# Mutating a nanobody against a bacterial methyltransferase

The target is a bacterial protein of the methyltransferase family, possibly a single domain of it.

Target sequence: MDANSPNKYAGSELELFSAVRNWKAYWCGQIQPLVEGDVLEVGAGIGSNTCVLDDGSARRWLCLEPDPELCIELRENVRATAAQRCYDTVCGTLASLDGQSFDTIVYIDVLEHIKDDRQELKRAASLLRPGGHLIVLSPAHNRLFSPFDAAIGHFRRYNRSMLQAISPAGLRLERMRYLDCAGMLLSAANMLLLRQSMPSKAQLQVWDRWIIPISRVLDPVFLYSVGKTIIAVWSKPER

Starting nanobody: DVQLQASGGGSVQAGGSLRLSCVASQNISRFDRVGWYRQVPGSQRERVALINDGEIFYAGSVEGRFTISRDNAKNSIYLQMNNLKPEDSAVYYCRARGYDSYWGQGTQVTVSS

Predicted starting complex, target first:
Amino acid sequence: MDANSPNKYAGSELELFSAVRNWKAYWCGQIQPLVEGDVLEVGAGIGSNTCVLDDGSARRWLCLEPDPELCIELRENVRATAAQRCYDTVCGTLASLDGQSFDTIVYIDVLEHIKDDRQELKRAASLLRPGGHLIVLSPAHNRLFSPFDAAIGHFRRYNRSMLQAISPAGLRLERMRYLDCAGMLLSAANMLLLRQSMPSKAQLQVWDRWIIPISRVLDPVFLYSVGKTIIAVWSKPER
Amino acid sequence: DVQLQASGGGSVQAGGSLRLSCVASQNISRFDRVGWYRQVPGSQRERVALINDGEIFYAGSVEGRFTISRDNAKNSIYLQMNNLKPEDSAVYYCRARGYDSYWGQGTQVTVSS
Repeated sequence: MDANSPNKYAGSELELFSAVRNWKAYWCGQIQPLVEGDVLEVGAGIGSNTCVLDDGSARRWLCLEPDPELCIELRENVRATAAQRCYDTVCGTLASLDGQSFDTIVYIDVLEHIKDDRQELKRAASLLRPGGHLIVLSPAHNRLFSPFDAAIGHFRRYNRSMLQAISPAGLRLERMRYLDCAGMLLSAANMLLLRQSMPSKAQLQVWDRWIIPISRVLDPVFLYSVGKTIIAVWSKPER
Repeated sequence: DVQLQASGGGSVQAGGSLRLSCVASQNISRFDRVGWYRQVPGSQRERVALINDGEIFYAGSVEGRFTISRDNAKNSIYLQMNNLKPEDSAVYYCRARGYDSYWGQGTQVTVSS
């Protein structure tokens, strides 16, 4: 028996979710019109979201990833799929970007991995240009926090009031939407009935193929007020 | 796999109108996002108008003048461009997208002052 599996679990989450096509198309459509100018993608991981989100309209795209092993894969993946541009990659944190500023800063499934999320967003706001947007997409509702969340290194799941409470000074909260109302029910059922630390590939395929299309129809009916994932968008005033 | 054929471009005087059409080789109802982009040589591509699951986005420079629509029965995406200005001159590209993305070949719009 191989008892010496190092921190493999944090990386396996990225591989497991890298191929969920309907989900990525759905959340991408919610934010893509705001992604413009000089773009900073914080916590780019292996780059699984980079080319999905980039429609060629951005002037520049910088992928920031602190994990050196993920950065190696990130560079390979964005080079292999980069029909539209060369992507900058930096192995580091926001501190590695002194002197730079951006029109769009995105955190896609990243902020929940950061212990001091308030200080993180404060620092991101300092890198944001006037008229720019800060975008966060993260799992919703601490009451749905599961052994899976703990296993992949999540500190929390978010709700509307939590994201309002960490809003950076000087930014205006423009939008807050919940996505995946049908998946929220499935997550609650999974918590009660299955209690798994990692969803199976089959569960993800059912969720992506069947549950996401249902949620895509229902979420606007509920005015995006209920769902397993939350999107928040802030803007920095023109001045 | 999917081919998009854009048409309807041409030359027009400022203040005039054009209607761009984009016909897909396959059923476009399967795509959750469709739209029009434009590009002037040497400049970055600009989003002009998008439809995403019934929500419509317009670039600020064209809002109120351009109208995007789709007709799933005809597998077509349209851009009605009214009150055209010289700065609207560009190659216009249609796009249909879910996870994968498909682009039309482009159609030239030239607006003379």

Numbering is sequential along each chain, not by an antibody scheme. The site on the target includes a helical stretch from R21 to L34, loop residues such as V35 and D55 to R59, the helix residues V52 and R216, and the strand residues R175 and R177. All structures and outcomes here are computed, and none has been checked by experiment.

Each variant is made from, and compared with, the best design so far, called the parent. Mutations are always in the binder.

## 1. R33L

Problem: What happens when leucine replaces this CDR1 arginine?

Solution: R33L is predicted to stabilize the complex and becomes the parent. The arginine lies against target G29 and hydrogen-bonds to target Q32, while leucine only grazes them. However, binder R95 now bonds to target Q32, and binder R97 moves its hydrogen bond from the backbone of target V52 to that of A25. The benefit may come from letting CDR3 settle differently.

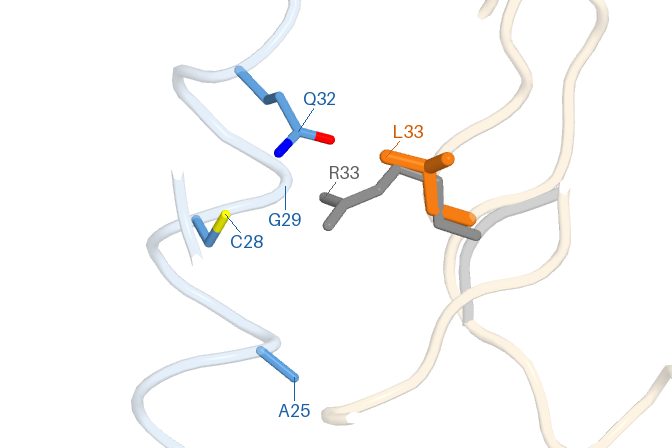
R33L, with the old side chain in gray, the new one in orange, and target A25, C28, G29 and Q32 in blue. Dashes in these pictures mark polar contacts in a single prediction; the text counts only contacts that most of the models share.

## 2. D53N

Problem: How does an amide compare with an acid at CDR2 position 53?

Solution: D53N is predicted to bind worse, so the parent stays. Aspartate rests against target R216 and forms a salt bridge with it. Asparagine is similar in size but neutral, and merely brushes target G29 and Q30, which suggests that the charge is what counts.

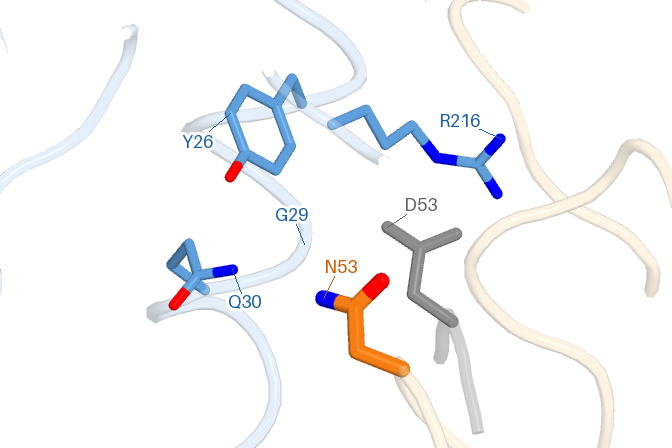
D53N beside target Y26, G29, Q30 and R216.

## 3. E55L

Problem: What does leucine do in place of the CDR2 glutamate?

Solution: E55L brings a large predicted loss and is dropped. Glutamate makes a salt bridge with target R177, whereas leucine, which cannot pair with a charge, finds no lasting contact. Binder Y99 also slips off target K24 and V52. New contacts, including a backbone hydrogen bond between binder R45 and target G56, evidently do not compensate.

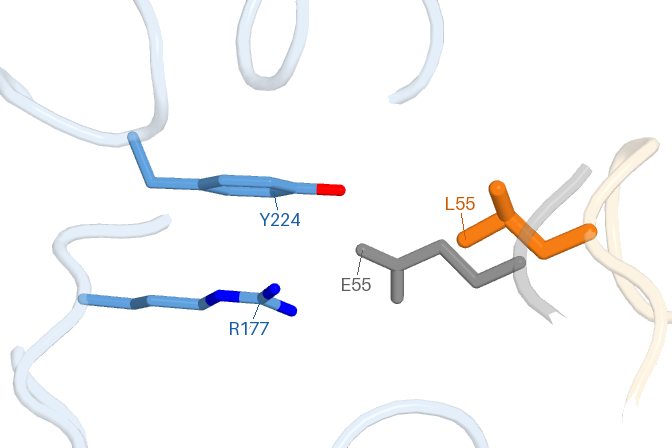
E55L with target R177 and Y224.

## 4. Y99W

Problem: How does a larger aromatic ring fare in CDR3?

Solution: Predicted binding is weaker with Y99W, and tyrosine is kept. In the parent it nestles against target F17, R21, K24 and V52, while tryptophan lies against only R21 and N22. The bulkier ring probably fits less well among these nonpolar groups and long side chains.

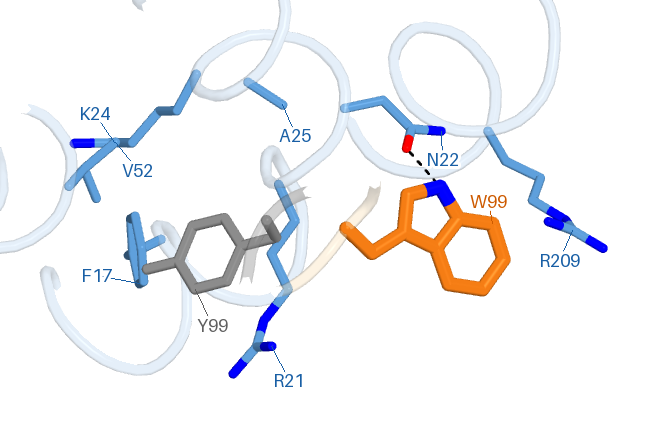
Y99W among target residues including F17, R21, N22, K24 and V52.

## 5. L33I+E55Y

Problem: What follows from isoleucine at 33 together with tyrosine at 55?

Solution: L33I+E55Y is predicted to destabilize the complex greatly, and neither mutation is kept. Isoleucine sits against target G29 and Q32. Tyrosine hydrogen-bonds to the backbone of target G29 and leans on P33, but the salt bridge to target R177 is gone. Given E55L, that loss is the likely cause, although this pair does not separate the two effects.

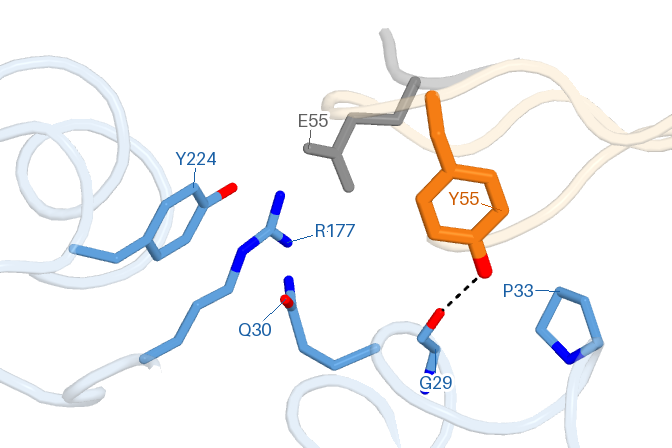
E55Y with target G29, Q30, P33, R177 and Y224.

## 6. L33R+D53N

Problem: What if arginine returns at 33 while 53 becomes asparagine?

Solution: L33R+D53N is computed to be highly unfavorable, leaving the parent unchanged. Arginine contacts target C28 and G29 and regains its bond to Q32, while binder R95 and R97 lose the bonds they gained in variant 1. Asparagine hardly reaches target R216 and forms no salt bridge. Variants 1 and 2 suggest that both mutations contribute.

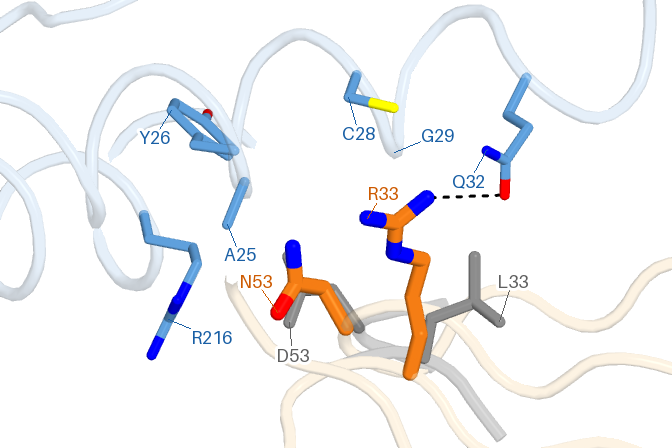
L33R+D53N near target A25, Y26, C28, G29, Q32 and R216.

## 7. G98D

Problem: What is the effect of giving this CDR3 position an acidic side chain?

Solution: G98D is predicted to bind better, making R33L+G98D the parent. Glycine and aspartate both only skim target A25, so the contacts do not explain the result. Aspartate might restrict the loop's flexibility or complement the site's basic residues from a distance.

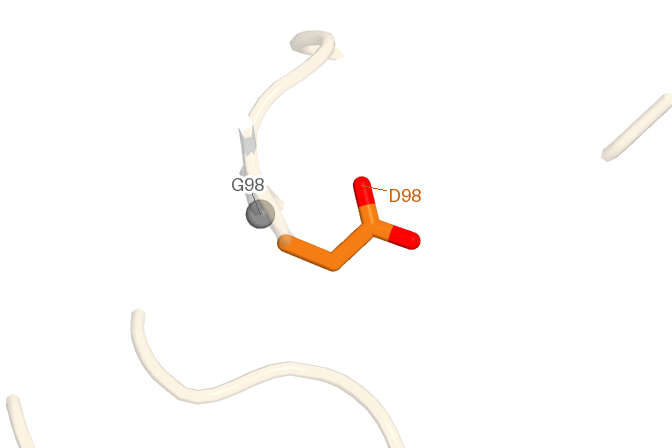
G98D, with no target residue near enough to be drawn.

## 8. D32N+R95E

Problem: What comes of removing a charge in CDR1 and reversing one in CDR3?

Solution: D32N+R95E leaves predicted binding about the same, and the parent is retained. Asparagine gives up the salt bridge to target R216 but stays against it and hydrogen-bonds to the backbone of target A25. Glutamate at 95 loses the arginine's bond to target Q32, which binder R97 takes over. These exchanges may roughly cancel.

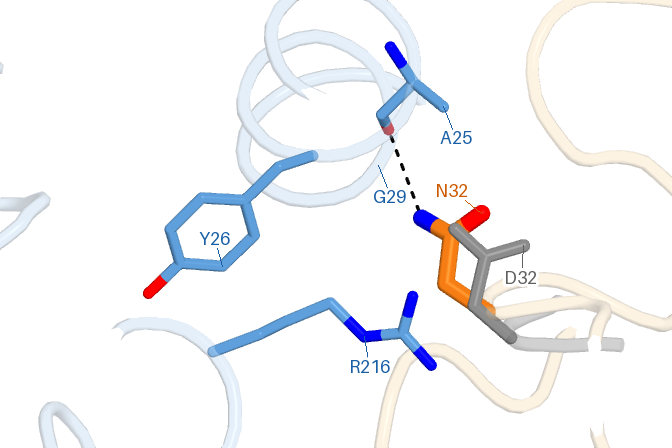
D32N alongside target A25, Y26, G29 and R216.

## 9. Y99R+D100H

Problem: How does CDR3 respond to arginine at 99 and histidine at 100?

Solution: Y99R+D100H is predicted to bind far worse and is discarded. Arginine lies along target R21 and N22, loses the tyrosine's contacts with target K24 and V52, and brings its positive charge near target R209. Histidine lacks the aspartate's salt bridge to target R21. A more positive loop probably suits this basic patch poorly, but each mutation's share is unknown.

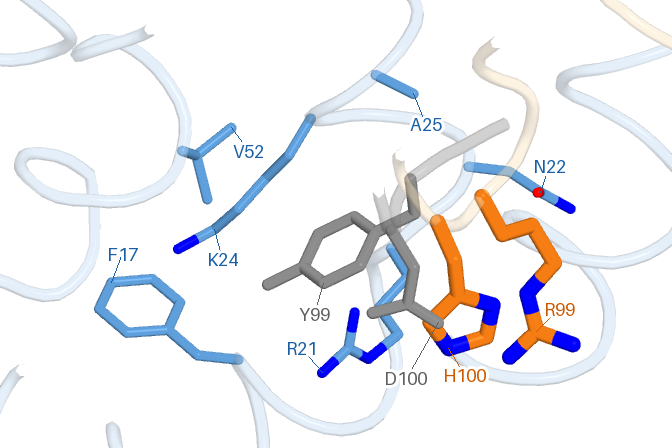
Y99R+D100H with target F17, R21, N22, K24, A25 and V52.

## 10. N52G+I56T

Problem: What happens when two CDR2 residues become smaller?

Solution: N52G+I56T gives a predicted gain, and both join R33L and G98D in the parent. Glycine loses the asparagine's packing and hydrogen bond with target G29, and neither residue at 56 holds a target contact. Binder L33 now settles against target G29 and Q32, and binder D32 against target A25, though binder R47 and D53 lose some packing. Removing a side chain may let CDR1 approach the helix, but neither mutation can be credited alone.

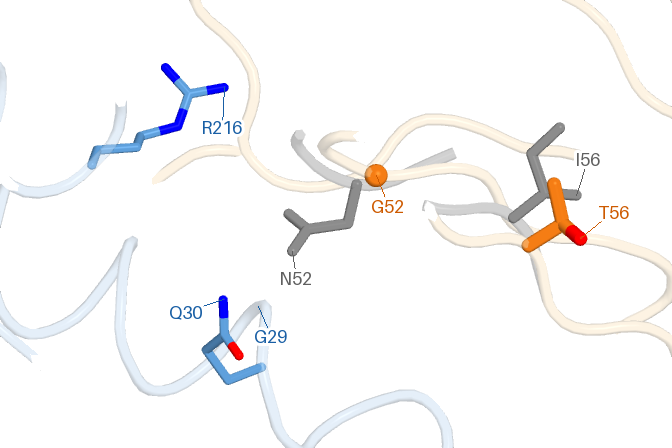
N52G+I56T with target G29, Q30 and R216.

## 11. F31W

Problem: How does tryptophan compare with phenylalanine in CDR1?

Solution: F31W is computed to be unfavorable and is not adopted. Both residues hydrogen-bond to target R216 through their own backbone, so the contacts offer no explanation.

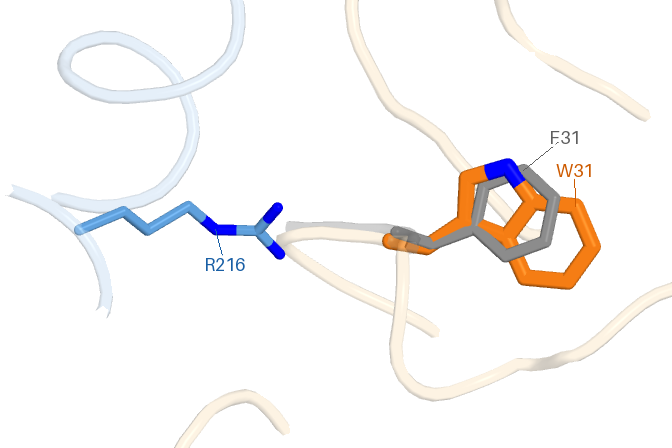
F31W next to target R216.

## 12. L50K

Problem: What does lysine do in place of this CDR2 leucine?

Solution: Predicted binding is much weaker with L50K, so leucine stays. In the parent it rests on target P33, a good nonpolar match. The variant cannot be placed reliably on the target, leaving its contacts unknown. The cost of burying a charge beside the proline is one plausible reason.

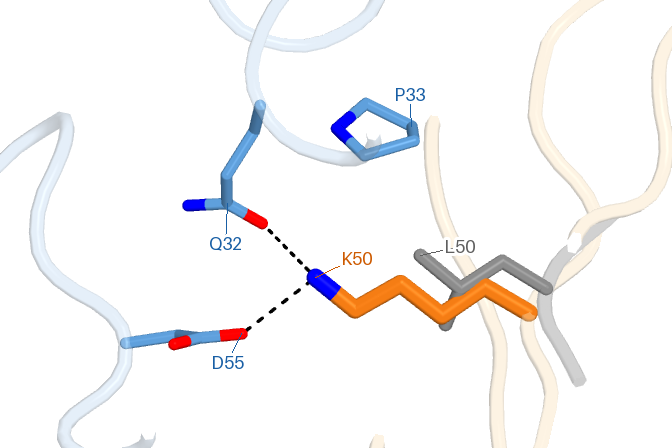
L50K with target Q32, P33 and D55.

## 13. E55S

Problem: How does a small polar residue fare at position 55?

Solution: E55S is predicted to destabilize the complex strongly, and the parent stands. Glutamate in this parent bridges to both target R175 and R177, while serine scarcely reaches R175. A new bond from the backbone of binder G54 to target R177 does not offset the loss. Aliphatic, aromatic and polar replacements have all accompanied large predicted losses, pointing to a need for the negative charge.

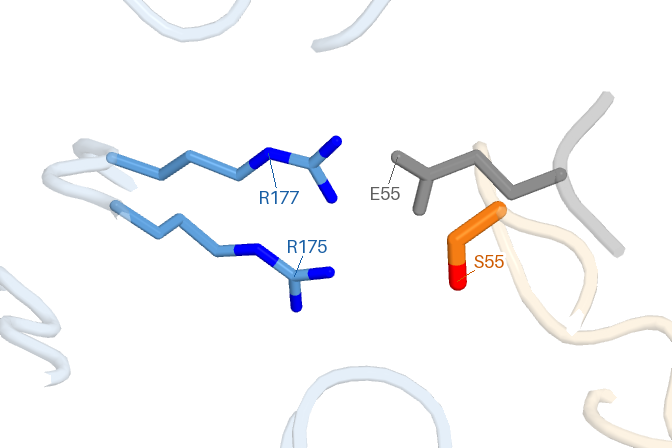
E55S beside target R175 and R177.

## 14. D32N

Problem: What does asparagine at CDR1 position 32 do on its own?

Solution: D32N is computed to be roughly neutral and is not carried forward. Asparagine stays against target A25 but loses the packing and salt bridge with target R216, which gains a hydrogen bond to the backbone of binder R30. As in variant 8, this salt bridge seems dispensable, perhaps because binder D53 pairs with the same arginine.

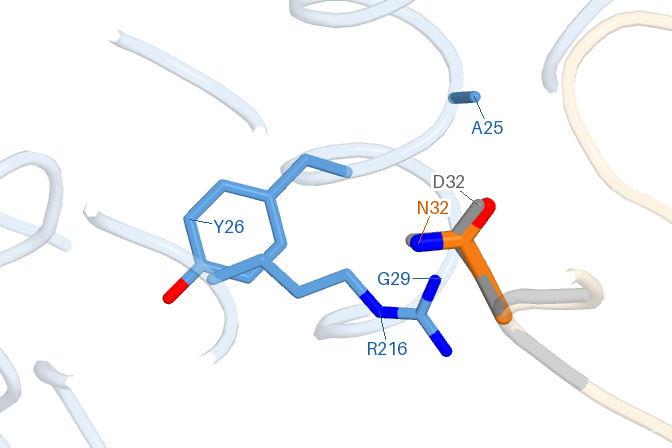
D32N with target A25, Y26, G29 and R216.

## The resulting design

The best design is R33L+N52G+I56T+G98D, from variant 10. It is predicted to bind far better than the start, and its interface is modelled with confidence.

Final sequence: DVQLQASGGGSVQAGGSLRLSCVASQNISRFDLVGWYRQVPGSQRERVALIGDGETFYAGSVEGRFTISRDNAKNSIYLQMNNLKPEDSAVYYCRARDYDSYWGQGTQVTVSS

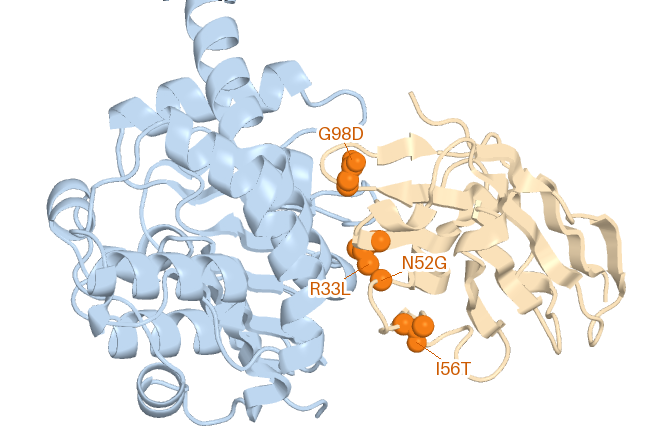
The whole final complex, with the target in pale blue, the binder in pale orange and the side chains that differ from the start as orange spheres.

## What this target wants from a binder

The predictions favor acids facing the target's arginines. The clearest case is binder E55, paired with target R175 and R177, followed by binder D53 with target R216. Binder D100 pairs with target R21 but is never mutated alone. Aspartate is also preferred to glycine at binder position 98, while position 32 accepts acid or amide.

Along the helical stretch, they favor binder L33 against target G29, Q32 and P33, binder L50 on target P33, and binder Y99 against target R21, K24 and V52. Binder G52 and T56 are favored as a pair. Binder Y37, Q44, R47, F57 and R97 also carry modelled contacts, though no variant probes them.

The predictions argue against removing the acids at binder positions 53 and 55, placing arginine at 33 or lysine at 50, making 99 and 100 jointly more positive, and enlarging 31 or 99 to tryptophan.